# An antibody Fv against ribonuclease P protein

The target is the ribonuclease P protein component from Prevotellaceae.

Target sequence: MERTVHRLTFPKRERMVSQRQIDELFGGGHSSSLAAYPLRAVFLKKERQQGDSPVQLLISVPKKRFHHAVDRNRVKRQIREGWRSHQQVLREALPSDQQLLVALVWLSDQHLLTNEVENRVVSLIQRISEKL

Starting heavy (HC) and light (LC) chains, each numbered sequentially: VH: EVQLVESGPGLVQPSQSLSITCTVSGFSLDILGIHWVRQSPGKGLEWLGVIDFVGKTYYNAAFISRLSITKDNSKSQVFFKMNSLQPNDTAVYYCDRENVIDGNLYYWGQGTLVTVSA VL: DVLMTQSPLSLPVSLGDQASISCRSSQTLLDDDDDNDLEWYLQKPGQSPKLLIYKASNRFYGVPDRFSGSGSGTDFTLKISRVEAEDLGVYYCFQSLDYRGTFGGGTKLEIK

This is the structural model for those sequences.
């Protein structure tokens, strides 16, 4: 029997919006980094507090790469789709007392096809899960 | 913790080149760019340029003919070189880490004073 | 080039006063994401600049709530509701609309 998985949601509580968390991820010196050009993942495993989502994601498509918001939003949507479909791998690998902060940062000034972006996201998710 | 430390010559003679090394810790140059800013009595704060995380450089048009920024990710170092210094280039020179989201200058080094003798 | 004009250049105050500092840009700082790409910094004597406000109105963490930023487009204001001695120094606005950011000329907040 093959189980069909419909699209998973990407709810607001799974989005990293706290500047304190962003600074901890990029400024603490304890984070790990992996690349799948044109994406780079930066991630940090930490103790989970009551009420925390187990995995939180920041997507960064810098203005230096794309000046117009339409282009940045297109790339963000491509990244979100790959993330939403596959983040379960991270949840399953993560100990229940831990939280994972992840940033996906876009490195190119060029667009890719959606399946190409998704493949990079999937590769990064798998490689992060192997380090958890 | 994020740290940026500028190391420069202090005193430079007119028409010589300035070299400053920015040594960073607490983050990777593979994921964040480094901006350069100077502060002088006559012109205040001036943005000079940036090297981004893939090594692409962007310079203030007023400095582009004499400014070169390079880096060595494995040493966590960024190198600032400016040619043909004149007395009005006397300033405190800063390196600054950009913010991942929008390029804001969140973390500043302590700066290094460079004096160009008259 | 985006020109940033601050006023006043010097703002003498008594402790406990309200203070208001203006910054104008030569072009809109409202980006395509509807954010105003303007930052405020304070430089205390002998120190590097420190971030106070980002995206025109958001206080950086650790910044007291007596600091507030407002404005949109080309006109921006930093207000300090009750000036304290540690607020003295030079305030700079900075546009971050693209990677070629520019600073205002500074406003010195000082005791009368």
């Amino acid at each position: 029997m093959e189980r069909t998985v419909h699209r998973l949601t990407f709810p607001k509580r799974e989005r990293m919006v706290s500047q304190r968390q962003i600074d901890e991820l990029f400024g603490g010196g304890h984070s790990s980094s992996l690349a799948a050009y044109p994406l780079r993942a930066v991630f940090l495993k930490k103790e989970r507090q009551q009420g925390d989502s187990p995995v939180q994601l920041l997507i960064s498509v810098p203005k230096k790469r794309f000046h117009h918001a339409v282009d940045r939003n297109r790339v963000k949507r491509q990244i979100r789709e790959g993330w939403r479909s596959h983040q379960q791998v991270l949840r399953e690998a993560l100990p229940s007392d831990q939280q994972l902060l992840v940033a996906l940062v876009w490195l190119s000034d060029q667009h890719l096809l959606t399946n190409e972006v998704e493949n990079r996201v999937v590769s990064l998710i798998q490689r992060i899960s192997e380090k958890l | 913790e994020v740290q940026l430390v500028e190391s420069g010559p202090g005193l430079v003679q007119p028409s010589q080149s300035l070299s400053i090394t920015c040594t960073v810790s607490g983050f990777s140059l593979d994921i964040l760019g480094i901006h350069w800013v100077r502060q002088s009595p006559g012109k205040g704060l001036e943005w000079l340029g940036v090297i981004d995380f893939v090594g692409k450089t962007y310079y203030n048009a007023a400095f582009i003919s004499r400014l070169s920024i390079t880096k060595d990710n494995s040493k966590s170092q960024v190198f600032f070189k400016m040619n043909s210094l004149q007395p009005n280039d006397t300033a405190v020179y800063y390196c600054d880490r950009e913010n991942v989201i929008d390029g804001n200058l969140y973390y500043w080094g302590q700066g290094t004073l460079v004096t160009v003798s008259a | 080039d985006v020109l940033m004009t601050q006023s006043p250049l010097s703002l003498p105050v008594s402790l406990g006063d309200q203070a208001s500092i203006s910054c104008r840009s030569s072009q809109t700082l409202l980006d395509d994401d509807d954010d105003n790409d303007l930052e405020w910094y304070l430089q205390k004597p002998g120190q590097s600049p420190k971030l106070l406000i980002y995206k025109a109105s958001n206080r950086f963490y650790g910044v007291p709530d007596r600091f507030s930023g407002s404005g949109s487009g080309t006109d921006f204001t930093l207000k300090i509701s009750r000036v304290e001695a540690e607020d003295l120094g030079v305030y700079y606005c900075f546009q971050s609309l693209d990677y070629r950011g520019t600073f205002g000329g500074g406003t010195k907040l000082e005791i009368k």

Every structure and effect described here is a prediction, with no binding measurements behind it.

## CDR-H2 and the light-chain contacts

The first variant combines HC V54L, HC D102Y and LC Y54V. HC Val54 rests against target Leu107, HC Asp102 has no lasting partner, and the framework residue LC Tyr54 grazes target Gln19. Predicted binding is greatly reduced. No reliable complex emerges, so the cause cannot be traced to one edit.

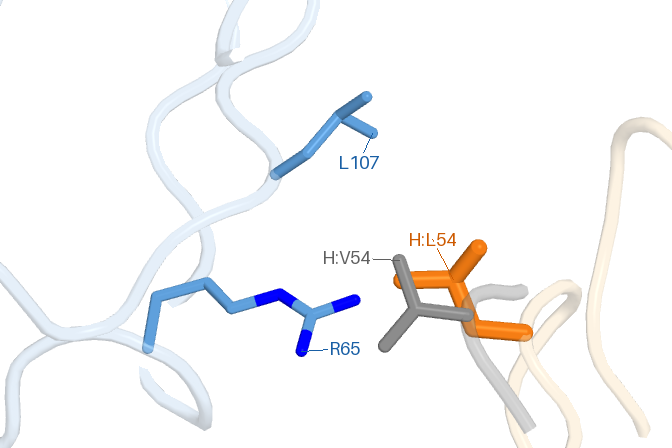
HC V54L near target Arg65 and Leu107, with the old side chain gray, the new one orange and target residues blue. These views use one predicted model apiece and draw its polar contacts as dashes; only those that persist from model to model count as bonds in the text.

The next variant, again from the starting design, pairs HC V54I and D102Y with LC D32Y and D33Q. In CDR-L1, Asp32 touches target Ala69 and Asp33 forms a salt bridge with target Arg72. The set is predicted to impair binding severely. Its placement is uncertain, but removing acids beside an arginine plausibly contributes.

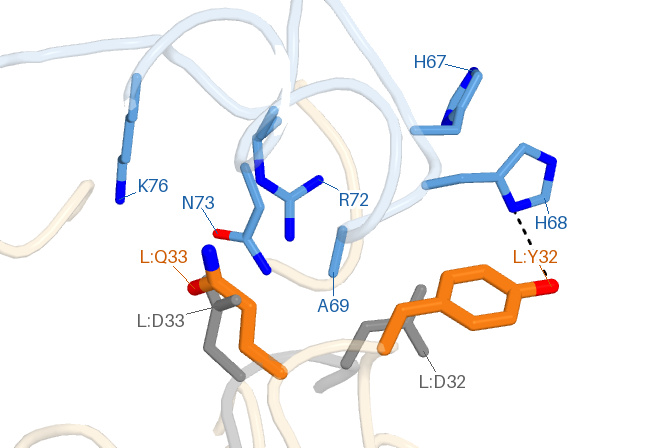
LC D32Y and D33Q near target Ala69 and Arg72.

LC F60Y and Y99R alter the rings lying against target Gln19 and Lys64, respectively. This variant is far inferior by the score. The model finds no dependable arrangement; an arginine beside a lysine may be repelled.

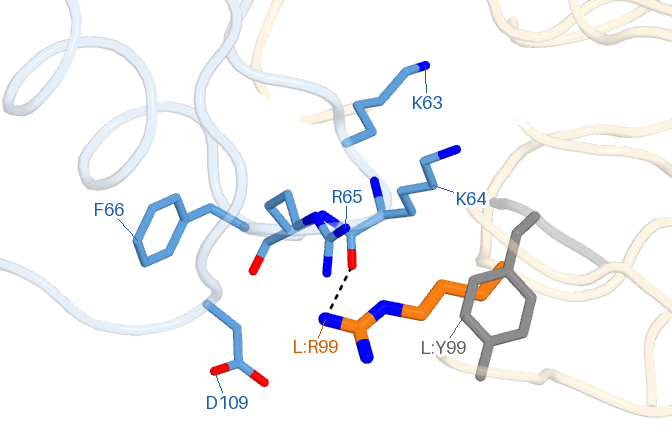
LC Y99R near target Lys63, Lys64 and Arg65.

HC D52A removes the acid paired with target Arg65, HC I101V shortens the side chain touching target Leu58, and LC Y99H changes the ring on target Lys64. Together they are predicted to be very harmful. The binding mode is unresolved, though losing both charge pairing and nonpolar bulk could explain the result.

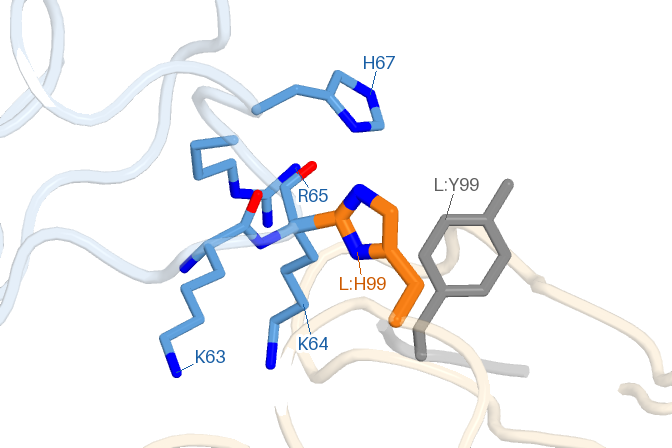
LC Y99H near target Lys64 and His67.

HC G26Y replaces a glycine whose backbone hydrogen-bonds to that of target Gly29, while LC D32V replaces the acid against target Ala69. The pair is predicted to diminish binding. With no trustworthy structure, crowding and lost charge remain only possibilities, and the starting sequence is still the working design.

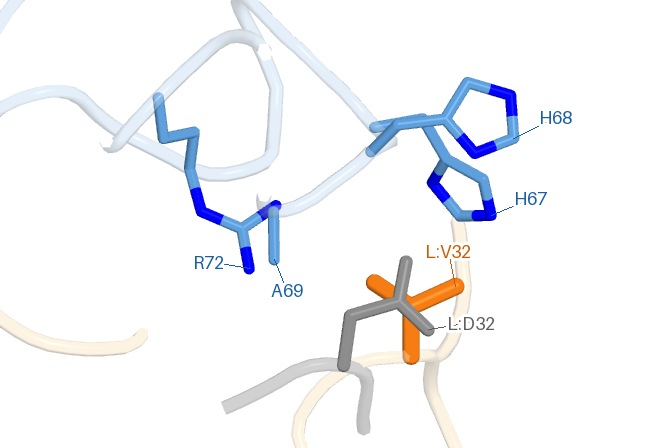
LC D32V near target His68, Ala69 and Arg72.

## CDR-H3 and CDR-H1

HC N99Y, V100I and D102T reshape CDR-H3, accompanied by LC D33E. HC Asn99 skims target Gln19, HC Val100 meets target Phe26 and hydrogen-bonds through the backbone to target Ser60, and HC Asp102 is unpaired. LC Asp33 bridges to target Arg72. Predicted binding is greatly improved, and this becomes the working design.

HC Ile100 now lies against target Phe26 and Ser60, while HC Tyr99 and Thr102 add little direct contact. LC Glu33 keeps the Arg72 bridge and reaches target Ala69. LC Asp32 joins the bridge, and LC Tyr54 and Tyr61 gain hydrogen bonds to target Gln19, although the contacts with target Gly29 and Leu58 lapse. Fuller nonpolar packing and a longer acid may both help, but no edit is isolated.

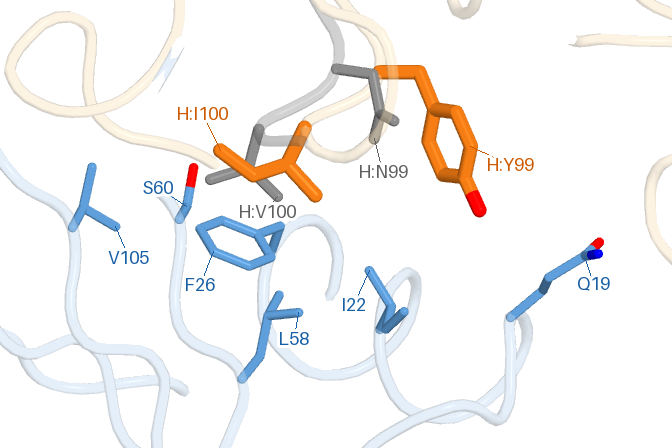
HC V100I and N99Y near target Gln19, Phe26 and Ser60.

HC D30R reverses the charge of an aspartate bridged to target Arg40, and LC D98Q changes one without a steady partner. Predicted binding is sharply reduced. No credible complex results, but both edits remove negative charge facing a basic target.

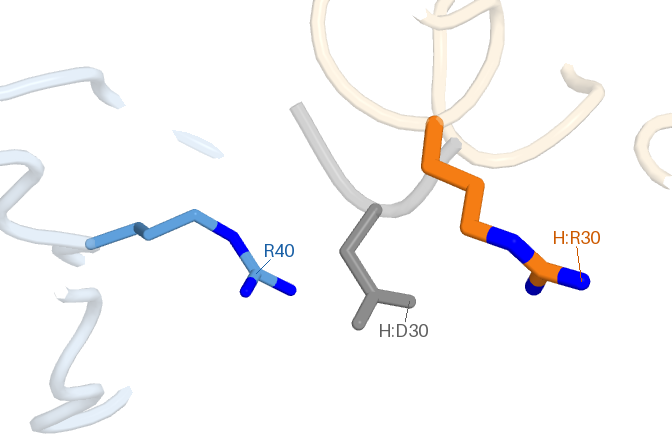
HC D30R beside target Arg40.

Another variant joins HC D30R with HC I31V and LC Y99D. HC Ile31 nestles among target Phe26, Arg40 and Val42, and LC Tyr99 contacts target Lys64 and His67. It is inferior by the score. HC Arg30 lies against the like-charged Arg40, HC Val31 no longer reaches Phe26, and LC Asp99 only hydrogen-bonds to His67. The lost nonpolar contact is a reasonable suspect.

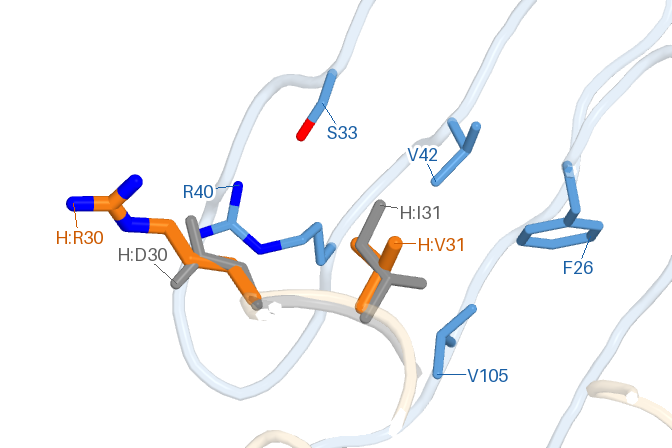
HC I31V and D30R near target Phe26, Arg40 and Val42.

## Around the target's Lys64 loop

HC F27Y, HC V50Y and LC F60T change residues that, respectively, brush target Phe26, touch target Lys64 and rest on target Gln19. Predicted binding is essentially unchanged, so the edits are not kept. HC Tyr50 still meets Lys64, but HC Tyr27 and LC Thr60 make little or no contact. These positions appear fairly tolerant, unless their effects cancel.

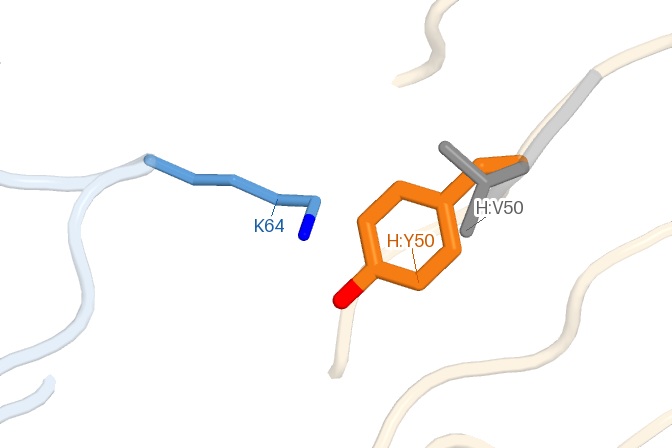
HC V50Y beside target Lys64.

HC S28D alters a serine with no stable contact, and HC F53M replaces the ring against target Pro62, Val105 and Leu107. The pair is predicted to boost binding and enters the working design. HC Met53 keeps the same partners and HC Asp28 finds none, so the contacts do not explain the gain. A flexible side chain may fit this patch better, or the added charge may act at a distance.

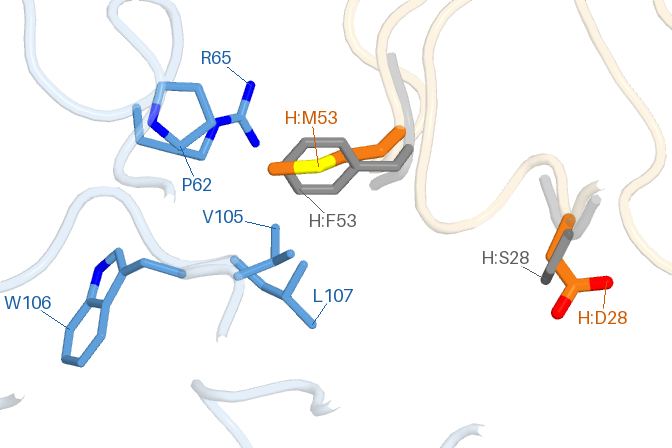
HC F53M and S28D, with target Pro62, Val105 and Leu107.

In CDR-L3, LC Y99D and G101Y move a tyrosine along the loop. LC Tyr99 contacts target Lys63 and Lys64 and hydrogen-bonds to target His67, whereas LC Gly101 has no regular partner. The exchange is predicted to be harmless but brings no clear gain, and is set aside. LC Asp99 makes no lasting contact, and LC Tyr101 hydrogen-bonds to Lys64, perhaps compensating.

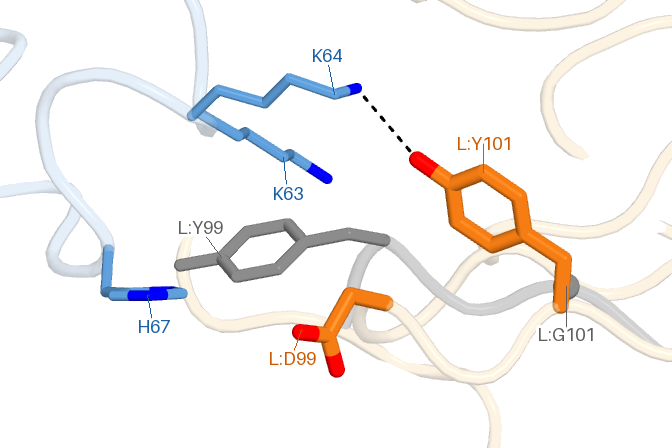
LC Y99D and G101Y near target Lys63, Lys64 and His67.

HC Y58L removes a ring from target Lys64, LC E33V removes an acid from target Arg72, and LC Y54E replaces a tyrosine hydrogen-bonded to target Gln19. The variant is predicted to diminish binding greatly. HC Leu58 and LC Glu54 lose touch with the target, LC Val33 retains only target Ala69, and LC Asp31 loses its bridge to target Lys63. New contacts elsewhere apparently cannot offset these losses.

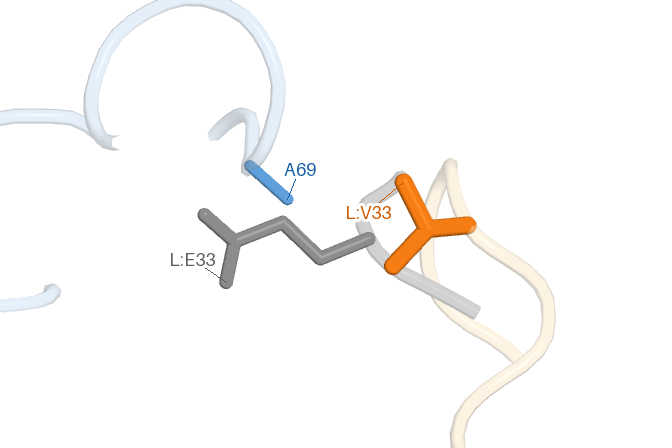
LC E33V beside target Ala69, with the old binder laid onto the new pose.

HC G26S accompanies HC D30R and LC Y99D. HC Gly26 only skims target Phe26 through Gly29, HC Asp30 pairs with target Arg40, and LC Tyr99 meets target Lys63, Lys64 and His67. Predicted binding is improved, and all three edits join the working design.

HC Ser26 restores the backbone hydrogen bond to Gly29, and LC Asp99 bridges to Lys64 while bonding to His67. These gains may outweigh HC Arg30 sitting beside Arg40 and a lost bridge from LC Asp37 to Lys63. HC D30R and LC Y99D also featured in the inferior variant with HC I31V, so their value likely depends on context.

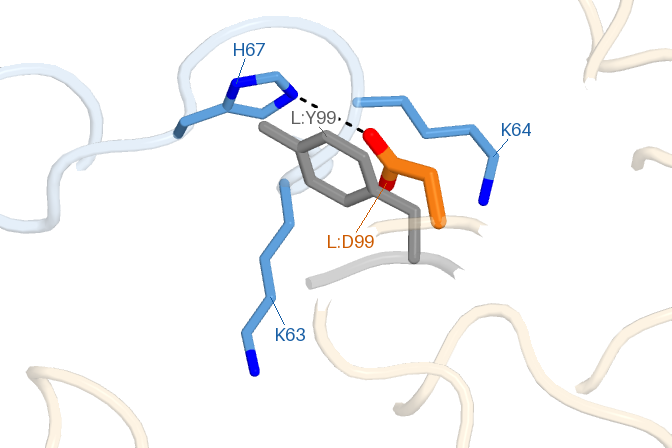
LC Y99D near target Lys63, Lys64 and His67.

## The partners of target Arg65 and Arg72

HC D52Y and V54I change neighbors in CDR-H2, where Asp52 touches target Lys64 and bridges to target Arg65, and Val54 contacts target Leu107. The pair is predicted to be strongly harmful. HC Tyr52 keeps only Lys64, HC Ile54 shifts to Arg65, and CDR-H1 loses contacts with target Phe26 and Gly29. The missing bridge and altered packing may both matter.

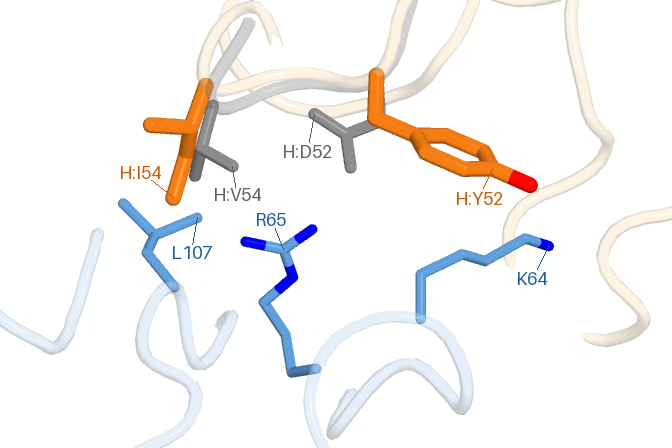
HC D52Y and V54I near target Lys64, Arg65 and Leu107.

HC D52Q with V54I puts an amide in place of the same Arg65-bound acid and again enlarges the valine on target Leu107. This too is far inferior by the score. HC Gln52 hydrogen-bonds to target Arg65, but HC Ile54 again leaves Leu107. A neutral bond may be a poor substitute for a salt bridge, although the shared V54I could account for both results.

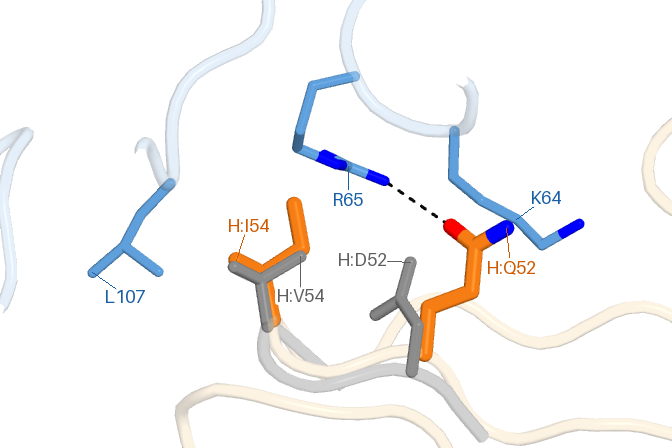
HC D52Q and V54I near target Lys64, Arg65 and Leu107.

HC I31F enlarges the residue among target Phe26, Arg40 and Val42. LC D32W replaces an acid that now bonds to the backbone of target Ala69 and bridges to target Arg72. These edits are predicted to impair binding heavily. The pose is uncertain, but the rings may be too bulky, and a charge pair is forfeited.

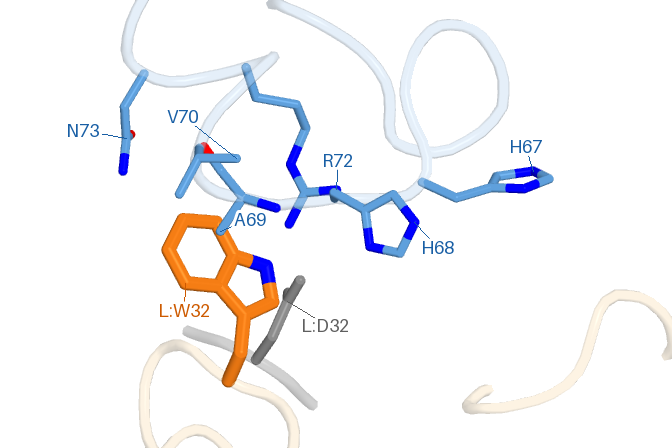
LC D32W near target Ala69 and Arg72, with the variant laid onto the earlier design's pose.

## The whole interface

The best design carries HC G26S, S28D, D30R, F53M, N99Y, V100I and D102T, with LC D33E and Y99D. It is far superior to the start by the score, and its interface is modelled with confidence.

Final sequences: VH: EVQLVESGPGLVQPSQSLSITCTVSSFDLRILGIHWVRQSPGKGLEWLGVIDMVGKTYYNAAFISRLSITKDNSKSQVFFKMNSLQPNDTAVYYCDREYIITGNLYYWGQGTLVTVSA VL: DVLMTQSPLSLPVSLGDQASISCRSSQTLLDDEDDNDLEWYLQKPGQSPKLLIYKASNRFYGVPDRFSGSGSGTDFTLKISRVEAEDLGVYYCFQSLDDRGTFGGGTKLEIK

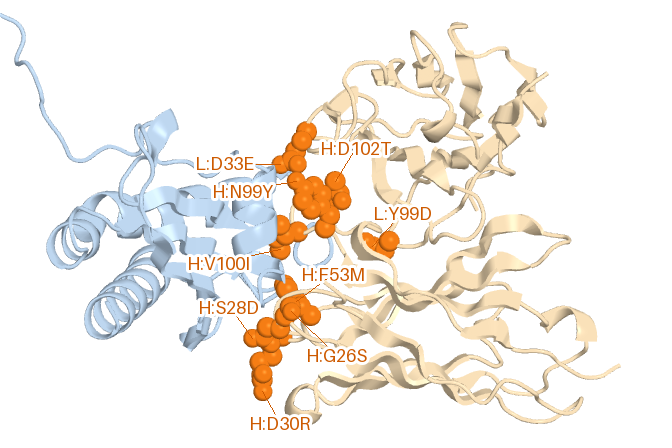
The final complex, with the target pale blue, the binder pale orange and side chains that differ from the start as orange spheres.

The predictions favor acids facing the target's basic residues: LC Asp31 at Lys63, LC Asp99 at Lys64 in this setting, HC Asp52 at Arg65, and LC Asp32 and Glu33 at Arg72. They also favor moderately sized nonpolar side chains, with HC Ile31, Leu32 and Ile100 around target Phe26, HC Ile101 at target Ile22 and Leu58, and HC Met53 and Val54 at target Leu107. LC Tyr54, LC Tyr61, HC Tyr106 and HC Arg97 supply polar partners for target Gln19 and Asp23, while a small residue at HC 26 suits the backbone of target Gly29.

Though the edits are never tested singly, the predictions argue against removing the acids at HC 52, LC 32 and LC 33, enlarging HC Val54, resizing HC Ile31, replacing LC Tyr54, or placing tyrosine at HC 102 or arginine at LC 99.